User: A phenylalanine sits on a strand of this target, with its greasy ring exposed and charged residues close by. The target is a TonB-dependent receptor from Segetibacter, possibly just one domain of it, and the binder is a nanobody. Here are the two starting sequences.

Target: MAIISGIVKDARSKTPLNEAVVTLSSSAFQGQKFALTDSTGMYSVRNLPAGNYKIAFEMEGYEKFTQENIALQPGMSLGVSFEMVKARKSKDKKIKQENENVITIKKDEN

Starting nanobody: DVQLQASGGGSVQAGGSLRLSCVASQNISIFIFMGWYRQVPGSQRERVALIFDTMIEYAGSVEGRFTISRDNAKNSIYLQMNNLKPEDSAVYYCRAYRGRSYWGQGTQVTVSS

In silico complex, binder last:
């Protein structure tokens, strides 16, 4: 069984985001799995089957972001970190996030 | 609009039990999760227990003593608190989440030694 974990921060201030909602889905299981970040911005989801994952990050006041095609190998510990961009008020232009800055993949050995 | 009503707080001696209830004004199956949080004056609100469709999570300080449950027919969640300790004294809030958070008014729990 595998693990996905990471840190979620505000993209501008780099401040850790507490209570951000992380959602995982995969054809490897029915439904979705969830985690919330803690006061250090960390989240962790354990006991994951291997497969291809979609991960979503959301928090009130921030733009929701979804990353697809995250491959998780059997027994892998994968780090997926993200920097969230604040949502703008109605009619304001939003700053589009670039995925490369917000997805950090890091394998950990036992 | 979503309204949450928390109740069941009170005063109890250490080692005692209380059961908190939170009733939603609409069908709770629409929420991604619901949960209980608590706050001591001067401190940040902390997570106590969360209930998702397929998962339940507890803060380490309450695991084994507190049980969260859900009754969809009554649009309610509950927190059974056993073996209460003075450090469990706080205002307890229920939360429901779907795209944003909805918070109930607090219910006071006081545990005396």
């Amino acid at each position: 069984m595998a693990i996905i974990s990471g840190i979620v921060k505000d993209a501008r201030s780099k401040t850790p985001l507490n209570e951000a909602v992380v959602t995982l889905s995969s054809s490897a299981f029915q439904g979705q799995k969830f985690a919330l970040t803690d006061s250090t911005g960390m989240y962790s989801v354990r006991n994951l089957p291997a497969g291809n994952y979609k991960i979503a990050f959301e928090m009130e006041g921030y733009e929701k972001f979804t990353q697809e095609n995250i491959a998780l190998q059997p027994g892998m510990s994968l780090g997926v970190s993200f920097e969230m961009v604040k949502a703008r008020k109605s009619k304001d232009k939003k700053i589009k996030q670039e995925n490369e800055n917000v997805i950090t993949i890091k394998k950990d050995e036992n | 609009d979503v309204q949450l009503q928390a109740s069941g707080g009170g005063s109890v001696q250490a080692g005692g039990s209380l059961r908190l209830s939170c009733v939603a004004s609409q069908n709770i199956s629409i929420f991604i999760f619901m949960g209980w949080y608590r706050q001591v004056p001067g401190s940040q609100r902390e997570r106590v227990a969360l209930i998702f469709d397929t998962m339940i999570e507890y803060a380490g300080s309450v695991e084994g003593r507190f049980t969260i449950s859900r009754d969809n027919a009554k649009n309610s969640i509950y927190l059974q608190m056993n073996n209460l300790k003075p450090e469990d004294s706080a205002v307890y809030y229920c939360r429901a989440y779907r795209g944003r958070s909805y918070w109930g008014q607090g219910t006071q729990v006081t545990v005396s030694s």

What does the nanobody face, and how does it hold on?

Reply: That phenylalanine is the target's F34. Beside it lie L36, V21 and T23 on strands, the acids E19, E58 and E60, K33, and a loop from F29 to Q32. In the starting model, the nanobody's I32 and F33 (CDR1) and L50 and F52 (CDR2) cover F34 and L36, while M55 rests on K33. Framework residues Y37 and R47 and CDR3 residue R95 hold E19. In CDR3, Y97 meets V21 and E58, and R100 lies against E60. Numbers count straight along each chain. The structures and the binding outcomes alike are computer estimates, and nothing here has been measured.

User: Start in CDR2, with the mutation F52I. How does that mutant compare?

Reply: It is a poorer predicted binder, so the starting design remains the incumbent. F52 lies across the target's F34 and L36. I52 still reaches F34 but touches A35 instead of L36, and the nanobody's R47 also loses its contact with L36. Isoleucine has no aromatic ring, and it probably gives up cover on L36 without gaining a polar bond in return.

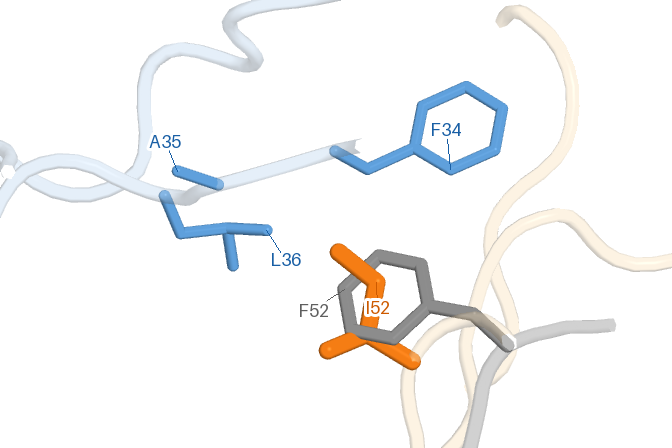
F52I in the nanobody's CDR2, with the old side chain in gray, the new one in orange and the target's F34, A35 and L36 in blue. Each close-up shows one of several predicted models, with close polar atoms joined by dashes; only those that persist from model to model count as bonds in the text.

User: Three positions along the same loop, what about M55V?

Reply: M55V is computed to be unfavorable, and the incumbent stands. M55 sits against the target's K33, whereas V55 makes no steady contact at all. The whole pose shifts: F33 gains F34, but F52 loses L36. Valine is shorter than methionine, which may be why it falls out of reach.

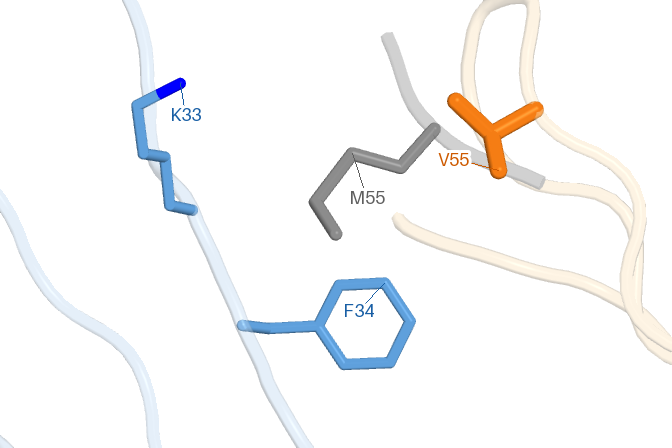
M55V in CDR2, near the target's K33 and F34.

User: Now CDR3. What does Y97S do?

Reply: The mutant is a far poorer predicted binder, and the incumbent is kept. Y97 lies against the target's V21 and E58 and also hydrogen-bonds to E58. With S97, the model no longer settles on a trustworthy arrangement, so there are no new contacts to read. Serine is small and has no ring, so it likely leaves much of that surface uncovered.

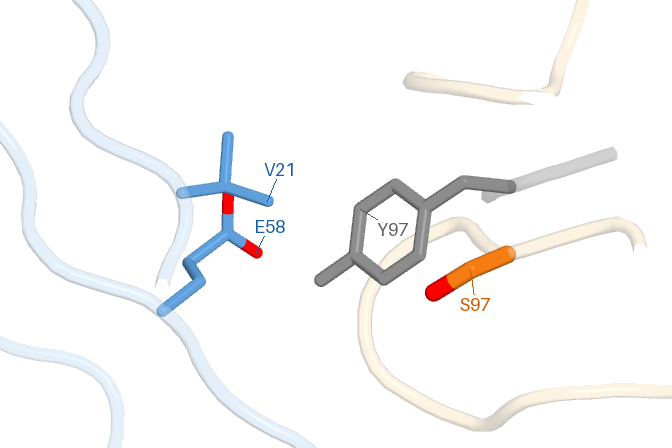
Y97S in CDR3, near the target's V21 and E58.

User: Also in CDR3, R100K swaps one positive side chain for another. Does it matter?

Reply: Hardly: the mutant is predicted to bind about as well as the incumbent, which is retained. R100 rests against the target's E60, and K100 makes only marginal contact there. The positive charge near an acid is preserved, which may be why the thinner contact costs so little.

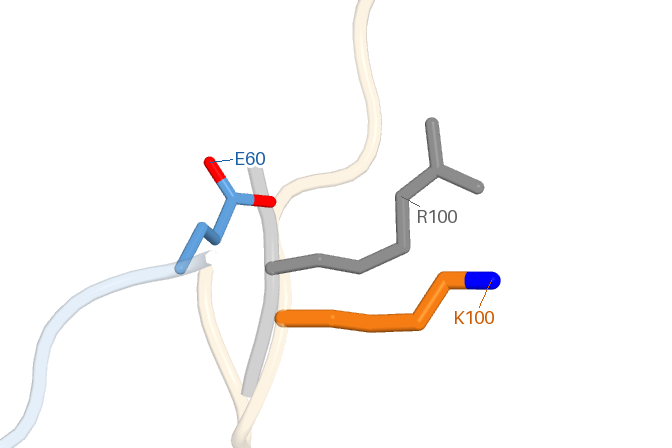
R100K in CDR3, near the target's E60.

User: Back to CDR1, where F33L trades an aromatic side chain for an aliphatic one. What is the result?

Reply: F33L is computed to be strongly unfavorable, so it is not carried forward. F33 covers the target's L36, and once it becomes L33 the predicted complex loses its defined placement. Leucine is greasy too, so greasiness alone seems insufficient here; the missing ring is the likelier reason.

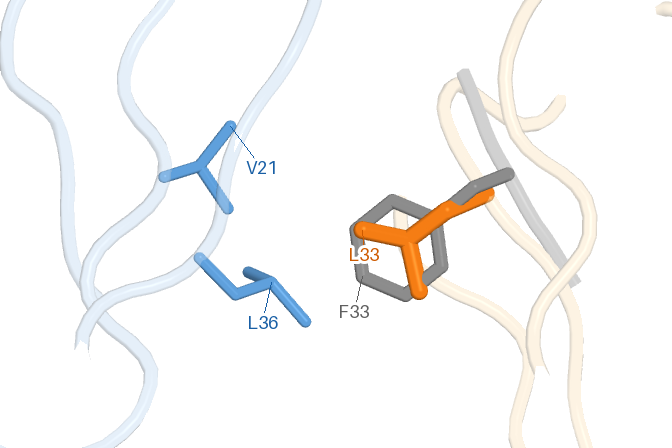
F33L in CDR1, near the target's V21 and L36.

User: Return to position 97 with Y97K, which puts a long, positive side chain near the target's acids. How does it fare?

Reply: Much worse than the incumbent, by prediction, and the incumbent stays. Y97's contacts with V21 and E58, including the hydrogen bond, give way to a model with no reliable pose. Lysine has length and a charge opposite to E58's, yet apparently neither replaces the flat ring.

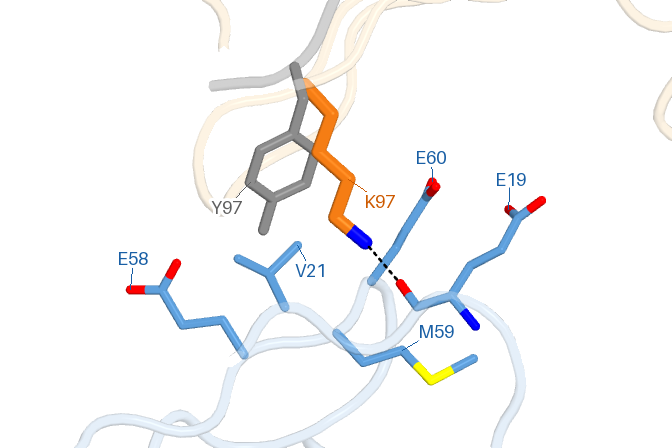
Y97K in CDR3, with the target's E19, V21, E58, M59 and E60.

User: And position 55 again, this time with M55Q?

Reply: This mutant is a better predicted binder and becomes the incumbent. M55 lies on the target's K33; Q55 instead lies against F34, and its side chain hydrogen-bonds to F34's backbone. Glutamine is about as long as methionine but polar, so it can probably satisfy the exposed strand backbone in a way methionine cannot.

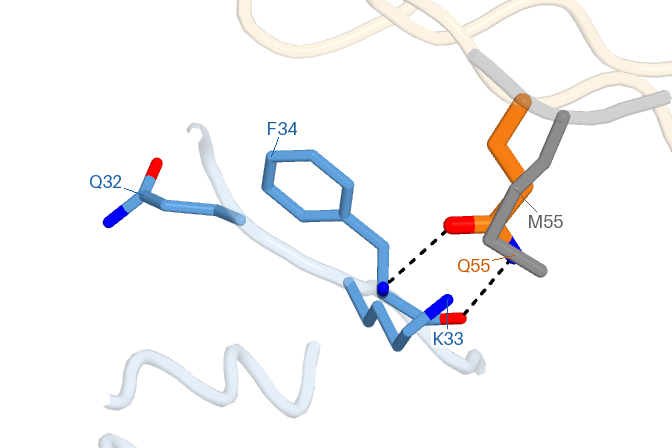
M55Q in CDR2, near the target's Q32, K33 and F34.

User: With Q55 in place, what happens on R95G in CDR3?

Reply: The mutation is computed to be unfavorable, and the Q55 design remains the incumbent. R95 forms a salt bridge with the target's E19, while G95 has no steady contact. Glycine takes away the entire side chain, charge included, and that loss plausibly accounts for the drop.

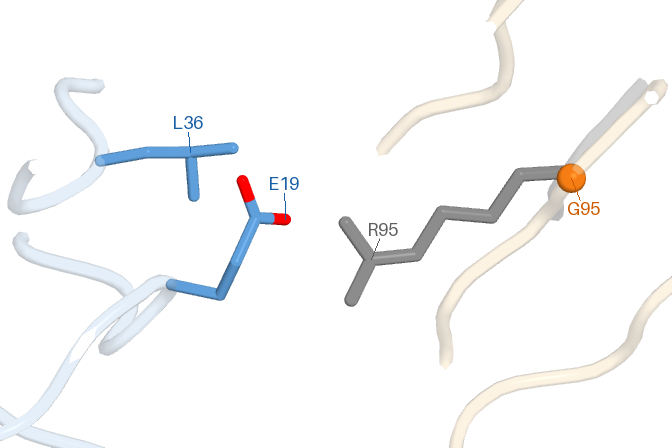
R95G in CDR3, near the target's E19 and L36.

User: Then R95H, which keeps a polar side chain there?

Reply: It is a far poorer predicted binder, and the incumbent is unchanged. The salt bridge from R95 to the target's E19 disappears and H95 finds no steady partner, although F33 gains contact with V21. Glycine loses the same salt bridge at a smaller predicted cost, so the contacts don't explain why histidine does so badly.

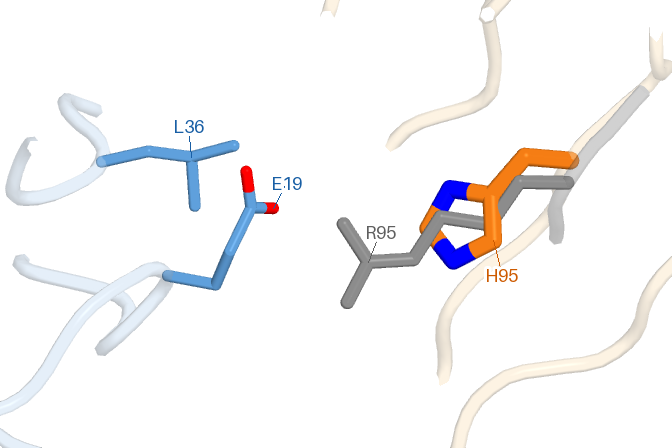
R95H in CDR3, near the target's E19 and L36.

User: In CDR1, I32K replaces a greasy side chain with a charged one. What does that do?

Reply: The prediction is roughly level, so the incumbent stays. I32 sits on the target's F34. K32 leaves it for a hydrogen bond to T23 and a salt bridge with E58, and F33 gains V21. Against that, the hydrogen bond from S101's backbone to E60 is lost. The gains and losses may simply offset each other.

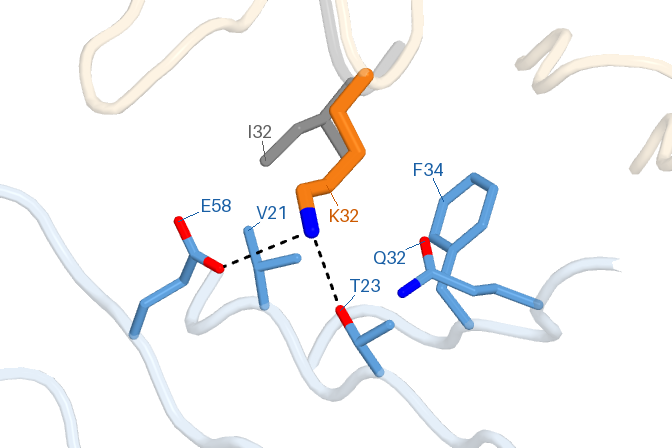
I32K in CDR1, with the target's V21, T23, Q32, F34 and E58.

User: S101 has come up, so what about S101R?

Reply: S101R gives a poorer predicted binder and is dropped. The backbone hydrogen bond from position 101 to the target's E60 survives, and R101 adds a salt bridge with the same acid. Meanwhile R47 loses its packing against E19. An extra charge pair at the edge evidently doesn't guarantee a gain, and the contacts only partly account for the decline.

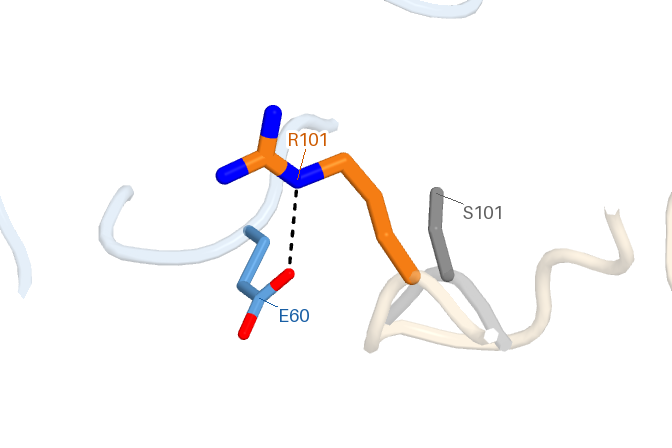
S101R in CDR3, near the target's E60.

User: Position 32 again, with the aromatic I32Y?

Reply: The incumbent holds, because this mutant is predicted to bind less well. I32's contact with the target's F34 is replaced by a glancing one from Y32 to E58. F33 gains V21, but R47 loses its packing on E19, Y97 its packing on E58, and R100 its contact with E60. Tyrosine is much bulkier than isoleucine and may be disturbing its neighbors.

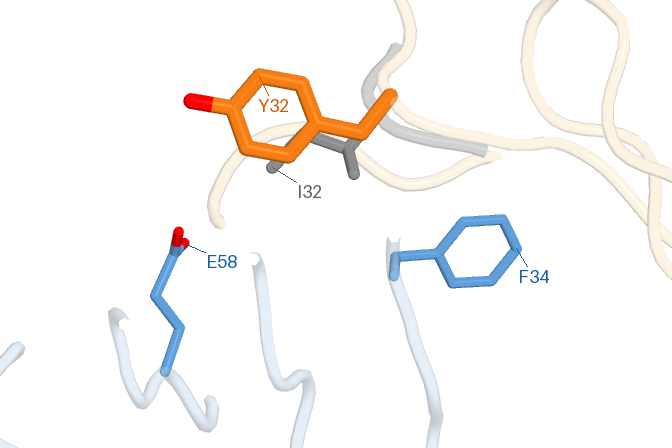
I32Y in CDR1, near the target's F34 and E58.

User: What about F52L in CDR2?

Reply: It is computed to be highly unfavorable, and the incumbent is kept. Oddly, L52 touches the same two target residues as F52, F34 and L36. The contact list therefore doesn't explain the size of the fall. Leucine does lack the aromatic ring, but whether that is the cause remains open.

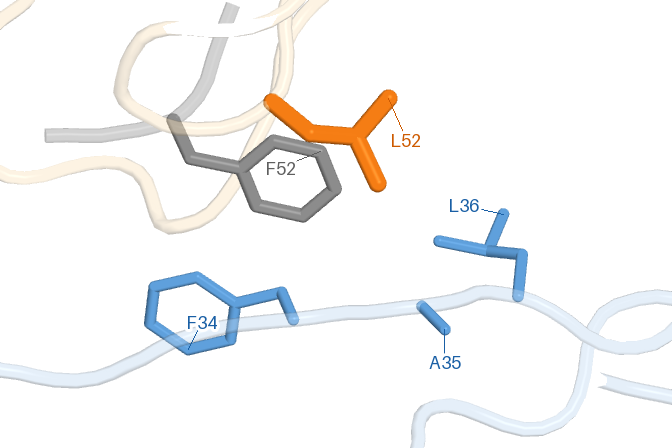
F52L in CDR2, near the target's F34, A35 and L36.

User: And F52N, a small polar side chain at the same place?

Reply: F52N is computed to be favorable, so the design with N52 and Q55 is the new incumbent. F52 covers the target's F34 and L36; N52 keeps F34, gives up L36, and its side chain hydrogen-bonds to the backbone of Q32. Around it, I32 gains T23 and F33 gains V21 and F34, though R100 loses E60. The likely benefit is that a polar amide meets the exposed backbone while greasy neighbors cover the rest.

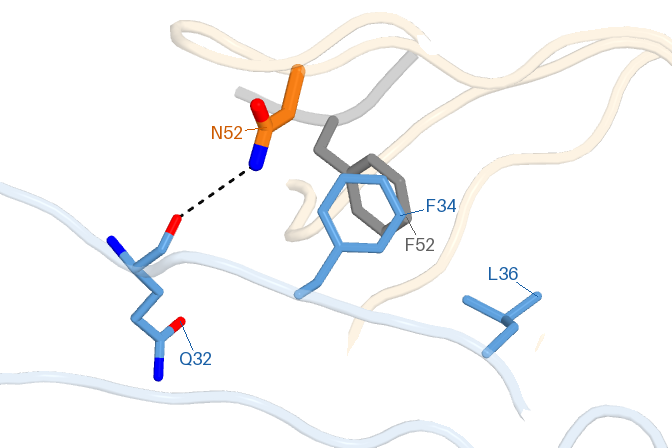
F52N in CDR2, near the target's Q32, F34 and L36.

User: In that design, F33W swaps one aromatic for a larger one. What is the outcome?

Reply: A far poorer predicted binder; the incumbent stays. F33 touches the target's V21, F34 and L36, and W33 keeps only F34 and L36. Tryptophan is bigger than phenylalanine and probably fits this spot less well, so an aromatic ring of any size will not do.

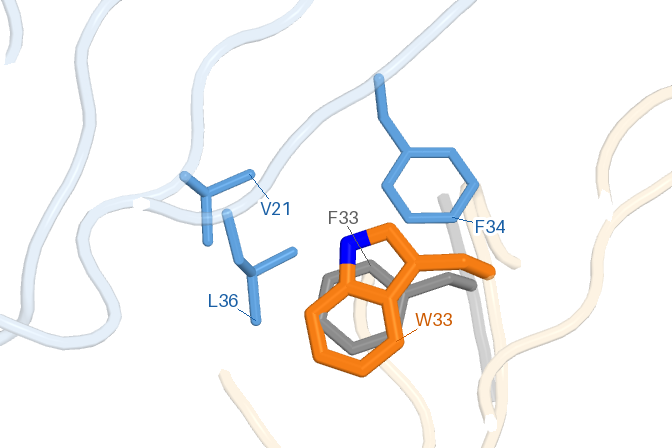
F33W in CDR1, near the target's V21, F34 and L36.

User: Between the two changed CDR2 positions lies T54. What does T54L do?

Reply: The mutant beats the incumbent in the predictions and takes its place. T54 has only slight contact with the target's Q32 and K33, while L54 lies against F29, G31, Q32 and K33. Leucine is larger and greasier than threonine, which plausibly lets it cover more of this loop.

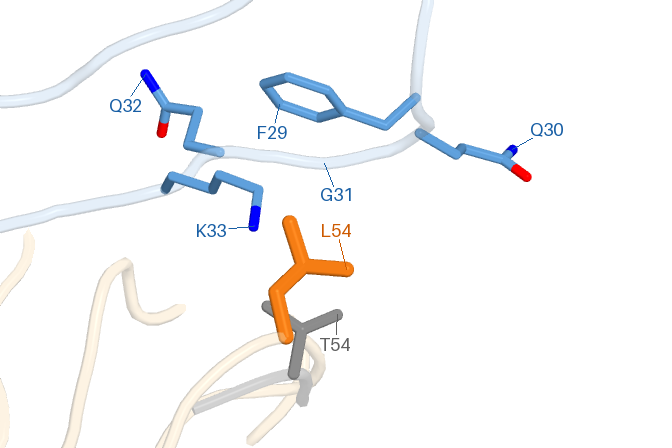
T54L in CDR2, with the target's F29, Q30, G31, Q32 and K33.

User: With L54 added, how does I32T do?

Reply: No real change is predicted, so the incumbent is retained. I32 rests on the target's T23; T32 has only light contact with T23, Q32 and F34, and S101's backbone hydrogen bond to E60 goes. Position 32 seems to contribute modestly, since a smaller, more polar side chain is tolerated.

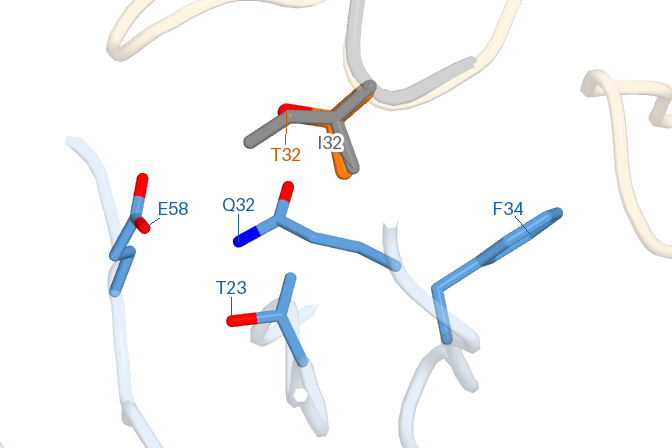
I32T in CDR1, with the target's T23, Q32, F34 and E58.

User: Y97F removes just a hydroxyl. Is it noticed?

Reply: Not much: the mutant comes out about even with the incumbent, which remains. F97 still covers the target's V21 and E58 but lacks Y97's hydrogen bond to E58, and S101's backbone bond to E60 is lost as well. The ring, which serine and lysine both lack, appears to matter more than the hydroxyl.

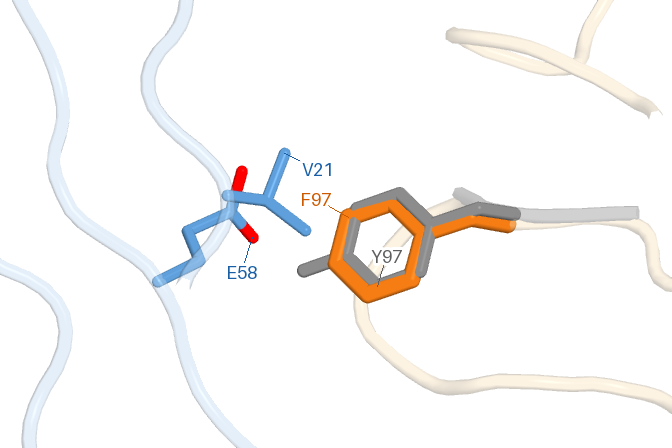
Y97F in CDR3, near the target's V21 and E58.

User: And R95V, with a greasy side chain in place of the charge?

Reply: Predicted binding is about the same, and the incumbent is kept. R95's salt bridge with the target's E19 is gone, and V95 makes no steady contact. R47 still pairs with E19, which may cushion the loss. Glycine and histidine scored poorly here in an earlier incumbent, so the background may matter too.

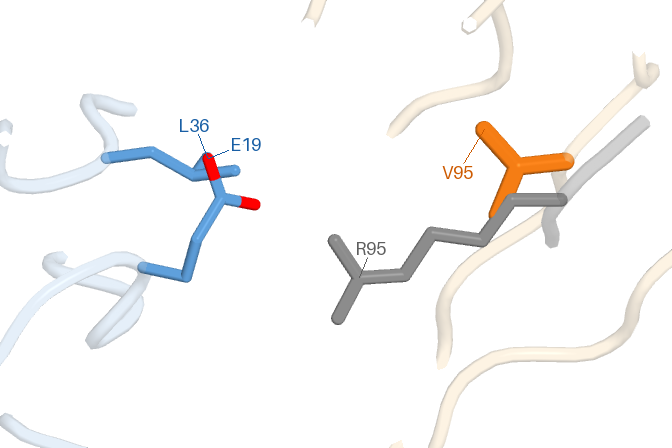
R95V in CDR3, near the target's E19 and L36.

User: Which design is the best overall, then?

Reply: The one carrying F52N, T54L and M55Q together. It is a far better predicted binder than the starting design, and its modelled interface is confident.

Final nanobody: DVQLQASGGGSVQAGGSLRLSCVASQNISIFIFMGWYRQVPGSQRERVALINDLQIEYAGSVEGRFTISRDNAKNSIYLQMNNLKPEDSAVYYCRAYRGRSYWGQGTQVTVSS

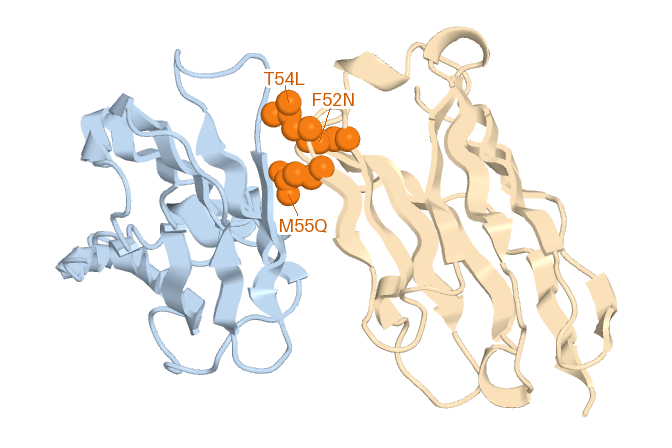
The whole final complex, with the target in pale blue, the nanobody in pale orange and the side chains that differ from the start as orange spheres.

User: What does this target want from a binder?

Reply: The predictions favor a greasy center with polar groups that answer the exposed backbone around it. In CDR1, keep phenylalanine at 33, over the target's V21, F34 and L36: both leucine and tryptophan are far worse. Position 32 is more forgiving. Isoleucine, lysine and threonine come out level, but bulky tyrosine does not.

CDR2 carries all three accepted changes. At 52, asparagine is favored, with its side chain bonded to the backbone of the target's Q32; isoleucine and leucine are unfavorable. At 54, leucine covers the loop from F29 to K33. At 55, glutamine bonds to F34's backbone, and short valine is best avoided.

In CDR3, position 97 needs an aromatic ring against V21 and E58. Phenylalanine does about as well as tyrosine, while serine and lysine fail badly in the predictions. Position 100 accepts arginine or lysine near E60. Serine is preferred to arginine at 101, but the backbone bond there seems dispensable, since several mutants lose it and stay level.

The acid E19 is met by Y37, R47 and R95. Y37 and R47 are never varied, nor is L50, so keeping them is prudent rather than proven. At 95, arginine is a safe choice and valine is tolerated in the latest design, whereas glycine and histidine are unfavorable in an earlier one. The broader caution is that adding charge near an acid doesn't reliably help: Y97K and S101R are both predicted to be worse, and I32K gains nothing.